Side-chain substitutions in a nanobody against a bacterial N-acetyltransferase

The target is a bacterial protein N-acetyltransferase of the RimJ/RimL family: MFQLETPQLVLRELTEEDAPLMLAVLNDADFLRNVGDRGVRTVDDARRYIVDGPMAMYRQYGFGMYRVELKDGTAIGLCGLVKRDGLDDVDIGFAFLPDFRGQGYALEAAEAVMQYAREQVALKRVVAITLPDNTPSVRLLEKIGLQPEGRITLPNDDDELLLMGWSATPTKN

The starting nanobody, numbered sequentially along its chain, is: QLQLVESGGGLVQAGGSMRLSCAASRNIDNFYMGWHRQAPGKQRELVAKIYGESTDYADSVKGRFTISRDNTKNTVYLQMNSLKVEDTAVYYCAAWDFYSIGNYWGQGTQVTVSS

Here is the predicted structure of the unmutated complex.
Amino acid sequence: MFQLETPQLVLRELTEEDAPLMLAVLNDADFLRNVGDRGVRTVDDARRYIVDGPMAMYRQYGFGMYRVELKDGTAIGLCGLVKRDGLDDVDIGFAFLPDFRGQGYALEAAEAVMQYAREQVALKRVVAITLPDNTPSVRLLEKIGLQPEGRITLPNDDDELLLMGWSATPTKN
Amino acid sequence: QLQLVESGGGLVQAGGSMRLSCAASRNIDNFYMGWHRQAPGKQRELVAKIYGESTDYADSVKGRFTISRDNTKNTVYLQMNSLKVEDTAVYYCAAWDFYSIGNYWGQGTQVTVSS
């Protein structure tokens, strides 16, 4: 099955057995503030969320959100690619458990995902959306090669989001 | 994409009951669904939501309001009992799934509770 290895990390596809990790991430205070409340409250909710989201996306697109773990198997967060309704391009996302922030893990995982996106999925462009004041995420996105491209506002929503993007160099003819 | 149409609003006396319906234009099995409300001069607030087995309610409506869904009819309901004048608002249906970057919203339905 799919797997990315880095010096400190393994990234792999989520399964229903990862529901405790998903539940913890989706109910983390920073996730709730910066991304939103998905309404996922129980392990059974989280299992359904994994089946309906990431697992469906692996089948449809060949990529998705991945479980990030240390070499010893300790789950530390999520990082991966998402194709969303309302965006033309694939986006990159990440969310890490509190104890594993500020140690370079998110950057290491996101760099591996960007390399996979460019080289294996062969994407010509990767984007991200985030709250403009989510400074840690903006800095990480800049470090992996995305640049601010403007603001977007969702229909019937007052929240202004920052769009960031990376695009491949045009190929020679 | 997904269209949501609310119905069932209107005028009701305090202490009364009312049921709101939200009809979706397609299958909603994998959507989180919710009801929000906006009273005059106030910000829109979440009232109730449902995903999988879980329901959640604002403290102000717990024990009085019940959210439910019928996926065979692509419809979500809000049963409102023991209504108070403070429940007067425009009520909006909302839906979200893993693939959406924002909520889908209905047009809203007015609920007016008179004393």

Every structure here, and every gain, loss or tie, is a computed estimate rather than a measurement.

1. What happens when the binder's CDR3 loop takes two smaller residues, W96→Y/S100→G? Result: The variant scores far below the starting design, which remains the parent. Binder W96 lies against target R38 and Y49, while binder S100 only grazes target R84. The variant has no reliably predicted pose. A smaller ring may cover less surface, and glycine may loosen the loop, but this step cannot separate the two effects.

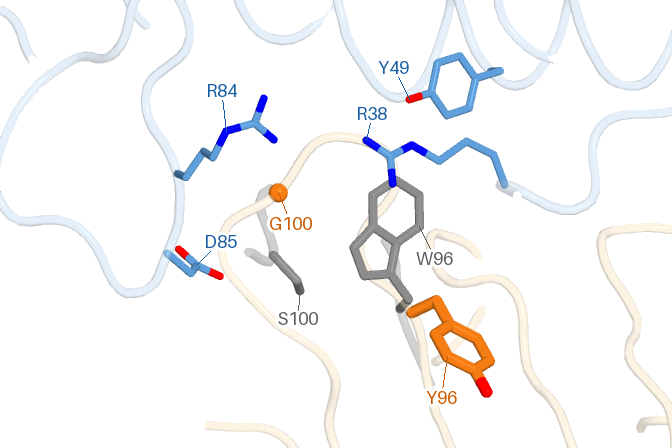
W96→Y/S100→G overlaid on the parent's pose near target R38, Y49, R84 and D85, with old side chains in gray, new ones in orange and target residues in blue. Each close-up shows one of several predicted models, with close polar atoms joined by dashes; only those that persist from model to model count as bonds in the text.

2. How does the design respond to F98→M, in the middle of CDR3? Result: It scores far below the parent. Binder F98 nestles among target Y49, G53, P54, M57 and V82, and its backbone hydrogen-bonds to target R84. With methionine, the binder cannot be placed with confidence. Both side chains are hydrophobic, so this largely nonpolar patch probably also asks for the flat, rigid shape of a ring.

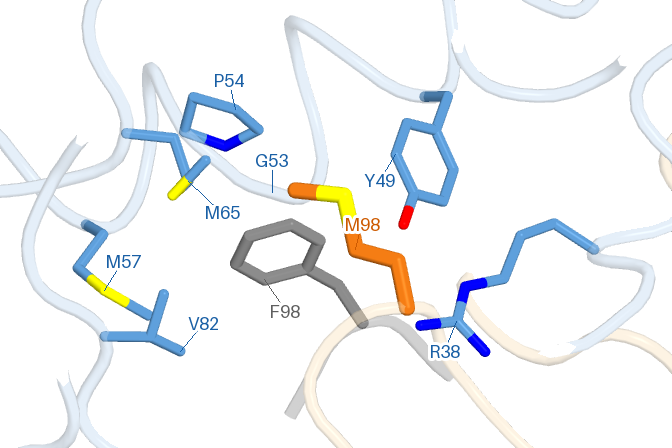
F98→M overlaid on the parent's pose, with target Y49, G53, P54, M57 and V82.

3. What comes of pairing a CDR1 substitution with one in CDR3, N30→S/W96→K? Result: The pair scores far above the parent and is carried forward. Binder S30 rests on target D52, as the asparagine does. Binder K96 gives up the tryptophan's packing against target R38 and Y49 and puts a positive charge near that arginine, which hardly explains a gain. Elsewhere, however, binder Y32 gains a hydrogen bond to target R38, and binder Y51 now reaches target G39. Removing the bulky tryptophan may let its neighbours settle, though neither substitution can be credited alone.

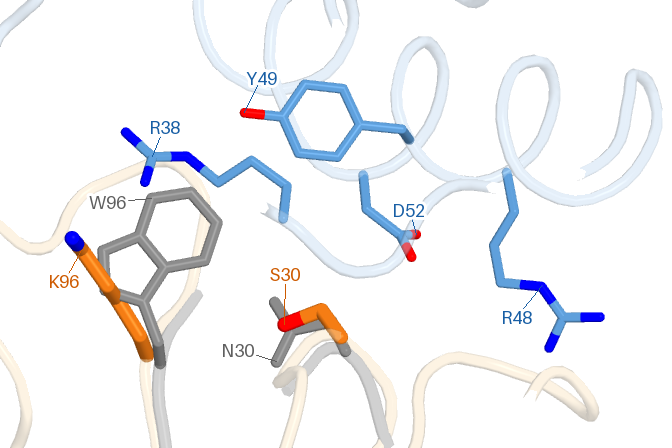
N30→S/W96→K beside target R38, R48, Y49 and D52.

4. What if a tyrosine in CDR2 and another in CDR3 both become asparagine, Y51→N/Y99→N? Result: This design scores far below the parent. Binder Y51 spreads across target G39, V40, D45, R48 and Y49 and hydrogen-bonds to the backbone of the last. Binder Y99 leans on target M57 and shares a backbone hydrogen bond with target D85. The variant yields no trustworthy pose. Short, polar asparagine presumably cannot replace a ring's packing, but either site could be responsible.

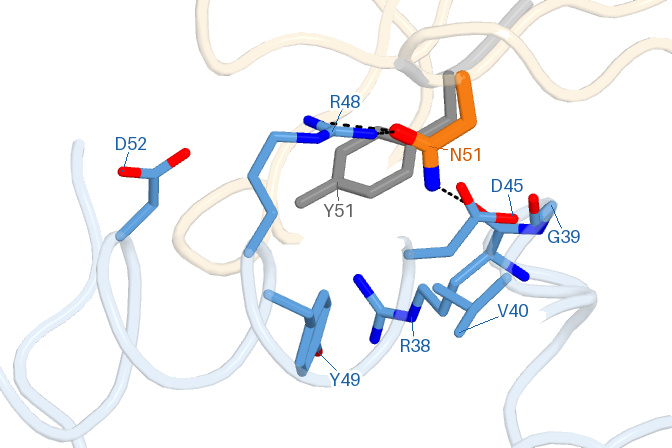
Y51→N with target G39, V40, D45, R48 and Y49.

5. How does a single substitution at one of those sites, Y99→H, compare? Result: It scores about level with the parent, which keeps its tyrosine. Binder H99 preserves the contact with target M57 and the backbone bond to D85, and adds a hydrogen bond to the backbone of target K83. Binder F98 also picks up target M65. The extra contacts bring no clear benefit, which suggests that what the two residues share, including the backbone bond, matters more.

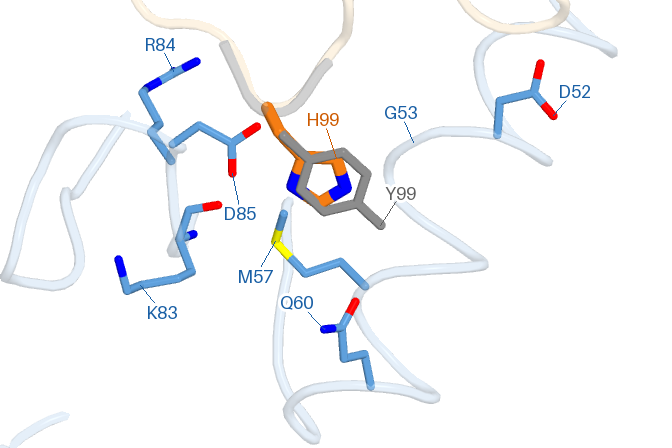
Y99→H near target M57, K83, R84 and D85.

6. Where does Y51→L/K96→E, an aliphatic residue in CDR2 with a charge reversal in CDR3, leave the design? Result: It scores far below the parent. Glutamate might be expected to attract target R38, where binder K96 faces a like charge, but the prediction offers no dependable pose in which to check. Leucine, meanwhile, lacks both the broad ring of binder Y51 and a hydroxyl for the backbone of target Y49. That loss may outweigh any electrostatic gain, or the glutamate may itself be harmful.

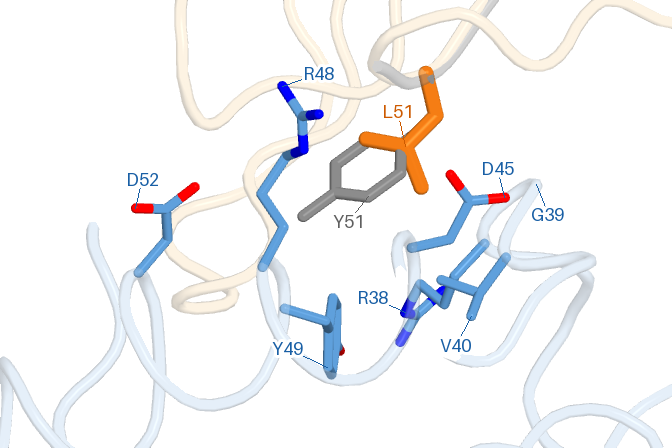
Y51→L overlaid on the parent's pose, with target R38, G39, V40, D45 and Y49.

7. And what of Y51→R on its own? Result: Arginine scores far below tyrosine. Although it could in principle pair with target D45, it would also sit near target R48, and the binder's position becomes uncertain. Here the loss belongs to position 51 alone. A flexible, charged chain seems a poor replacement for a ring that spans the target's G39–V40 loop and the adjoining helix.

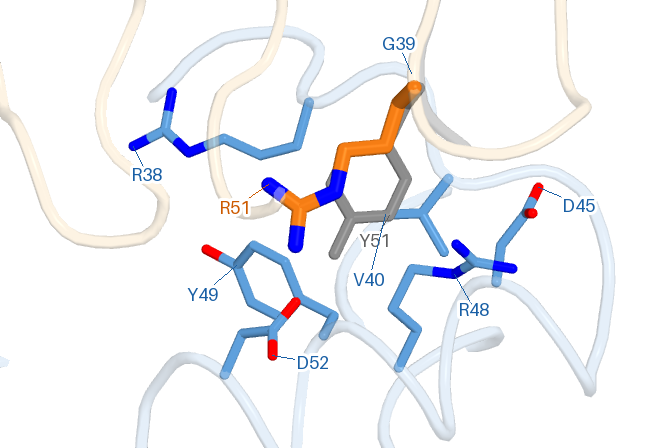
Y51→R overlaid on the parent's pose, among target G39, V40, D45, R48 and Y49.

8. What does G52→E do at the next position in CDR2? Result: The variant scores far below the parent. Binder G52 only brushes target R48, so a salt bridge looks possible, yet no convincing complex is predicted. There may be too little room for a side chain, or the loop may need backbone angles that glycine adopts most easily.

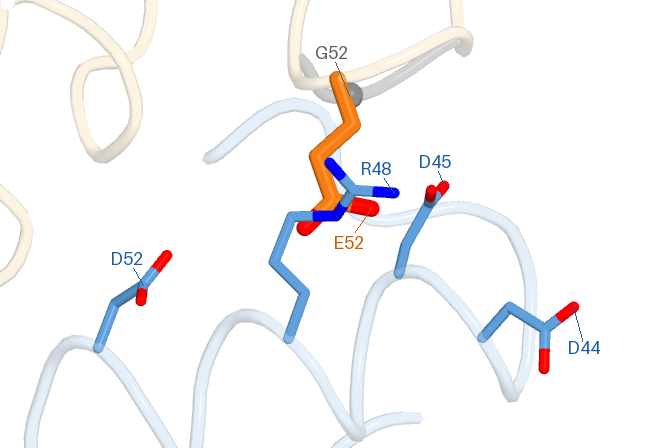
G52→E overlaid on the parent's pose, near target D44, D45, R48 and D52.

9. How does the shorter acid fare, with G52→D? Result: Aspartate also scores far below the parent. The glycine's glancing contact with target R48 again gives way to an unresolved pose. Since shortening the acid does not help, the trouble probably lies in losing glycine or in adding negative charge beside a target helix that already carries D45 and D52.

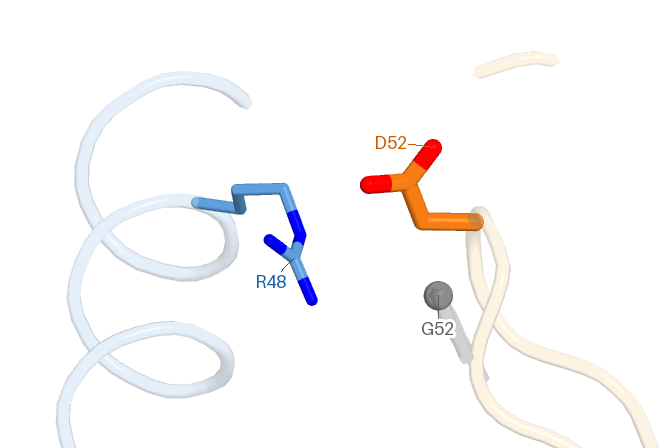
G52→D beside target R48.

10. What follows from shortening a CDR3 side chain with I101→A? Result: The two designs score about the same, and the parent stands. Binder I101 lies against target R84 and L154. Alanine keeps both contacts, adds target G86 and forms a backbone hydrogen bond with target D85, while binder Y99 gains a bond to the backbone of target M57. A closer approach of the loop may make up for the lost hydrophobic bulk.

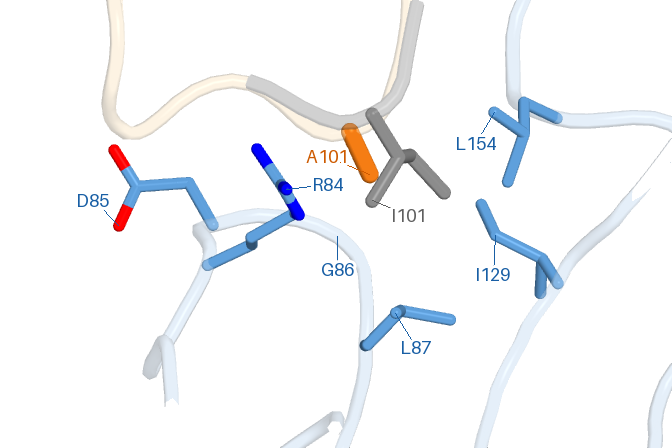
I101→A with target R84, D85, G86 and L154.

11. What is the effect of adding a hydroxyl through F98→Y? Result: Tyrosine scores above phenylalanine, and this design becomes the parent. Binder Y98 retains the packing against target Y49, G53, P54 and M57 and the backbone bond to R84, but no longer meets target V82. The conserved ring plausibly preserves the fit. The hydroxyl shows no new hydrogen bond to the target, so the contacts leave the gain unexplained.

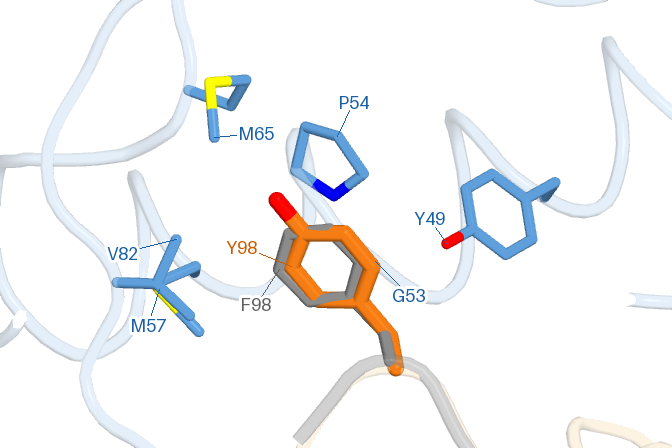
F98→Y among target Y49, G53, P54, M57 and V82.

12. Turning to CDR1, how does Y32→L perform? Result: It scores above the parent and is kept. Binder Y32 both touches target R38 and hydrogen-bonds to it, whereas leucine keeps only the packing. The bond that appears in step 3 is therefore dispensable. Leucine may suit the nonpolar stretch of the arginine side chain, and an exposed hydrogen bond often earns little because water competes for it.

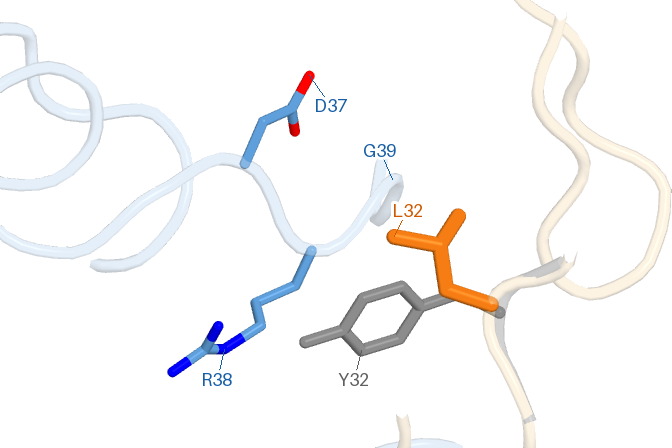
Y32→L beside target D37, R38 and G39.

13. What happens when Y99→K brings a positive charge into CDR3? Result: The variant scores on a par with the parent and is not adopted. Binder K99 maintains the contact with target M57 and the backbone bond to target D85, and now also packs against that aspartate and forms a salt bridge with it. The cost of ordering and partly desolvating a lysine may cancel the attraction. As with histidine, the backbone bond persists and the outcome hardly moves.

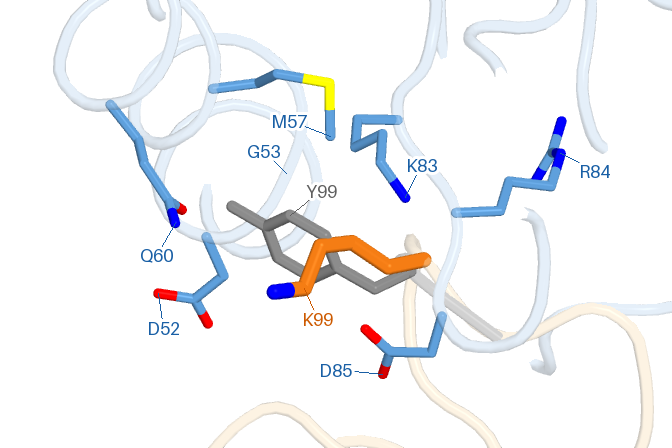
Y99→K near target M57, K83, R84 and D85.

14. How does the design take two larger residues in CDR2, Y51→W/G52→Q? Result: Together they score far below the parent. Binder W51 still covers target G39, V40, D45 and Y49 but loses R48, and its hydrogen bond moves from the backbone of target Y49 to that of D45. Binder Q52 presses on target R48, where glycine only skims D45 and R48. The cause could be either substitution, though the outcome fits the idea that this site is closely matched to tyrosine followed by glycine.

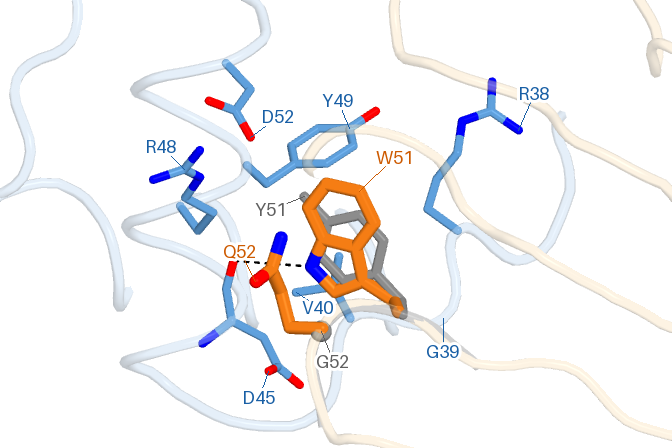
Y51→W/G52→Q with target G39, V40, D45, R48 and Y49.

15. What does removing a hydroxyl from CDR3 with S100→A do? Result: Alanine scores about even with serine, so the parent is unchanged. Either residue makes only marginal contact with target R84, which suggests that the hydroxyl contributes little to the interface.

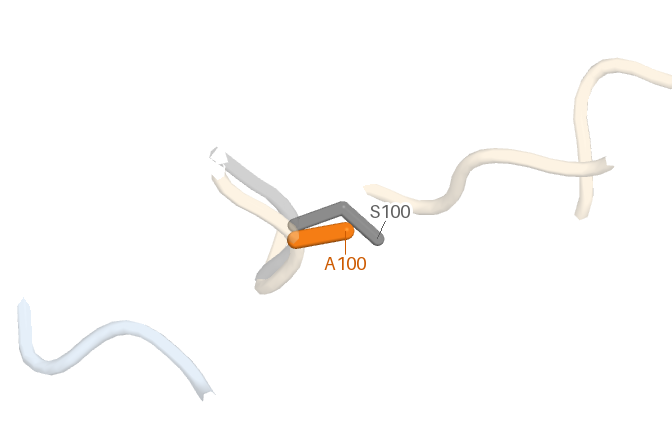
S100→A, with no target residue near enough to be drawn.

16. Where does a small, branched side chain, Y98→T, put the design? Result: Threonine scores below the parent and is set aside. Binder T98 still touches target Y49 and G53 but loses P54, M57 and the backbone bond to R84. Binder Y99 gains a contact with target G53, evidently too little to compensate. As in step 2, the patch appears to prefer an aromatic ring, although the contacts do not explain why threonine costs less here than methionine does there.

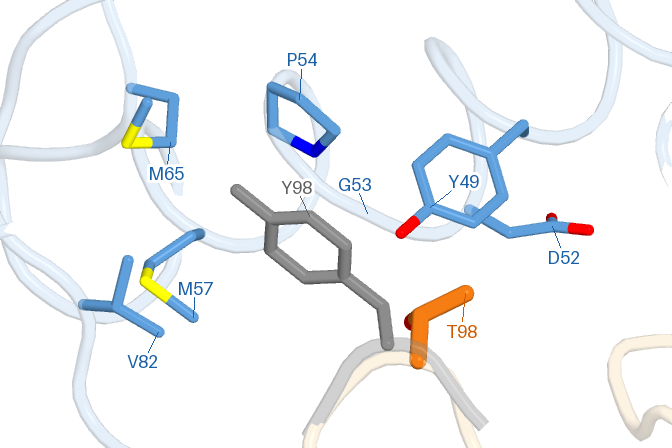
Y98→T among target Y49, G53, P54 and M57.

The best design overall carries N30→S/Y32→L/W96→K/F98→Y, scores far above the start and has a confidently predicted interface. Its sequence is: QLQLVESGGGLVQAGGSMRLSCAASRNIDSFLMGWHRQAPGKQRELVAKIYGESTDYADSVKGRFTISRDNTKNTVYLQMNSLKVEDTAVYYCAAKDYYSIGNYWGQGTQVTVSS

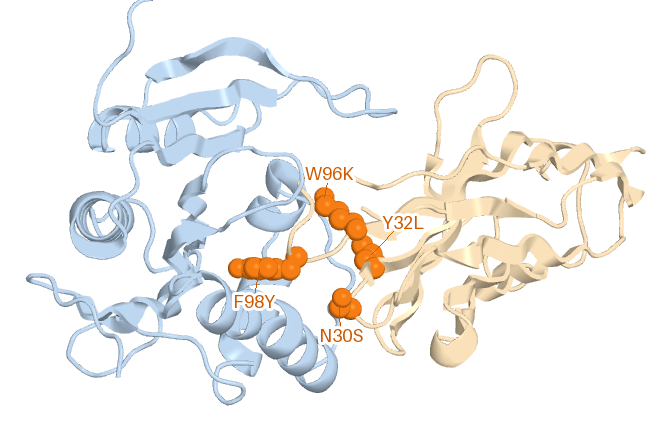
The whole final complex, with the target in pale blue, the binder in pale orange and the side chains that differ from the start as orange spheres.

What, then, does this target want from a binder? The predictions favor two aromatic anchors. One is tyrosine at binder position 51, lying across target G39, V40, D45, R48 and Y49, with glycine beside it at 52. The other is a ring at binder position 98, preferably tyrosine, against target Y49, G53, P54 and M57. Near target R38 they favor leucine over tyrosine at binder position 32, and lysine over tryptophan at 96, the latter seen only together with serine at 30.

Around these anchors, the modelled interface keeps salt bridges from binder K49 to target D37 and from binder D56 to target R41, and a hydrogen bond from binder S54 to target D45, although no step tests them. Binder positions 99 to 101 are more permissive: 99 accepts histidine or lysine with its backbone bond to target D85 intact, and 100 and 101 each accept alanine. The predictions argue against replacing binder Y51, putting an acid at 52 or removing the ring at 98, and they give no reason to expect that an extra hydrogen bond or salt bridge will by itself improve a design.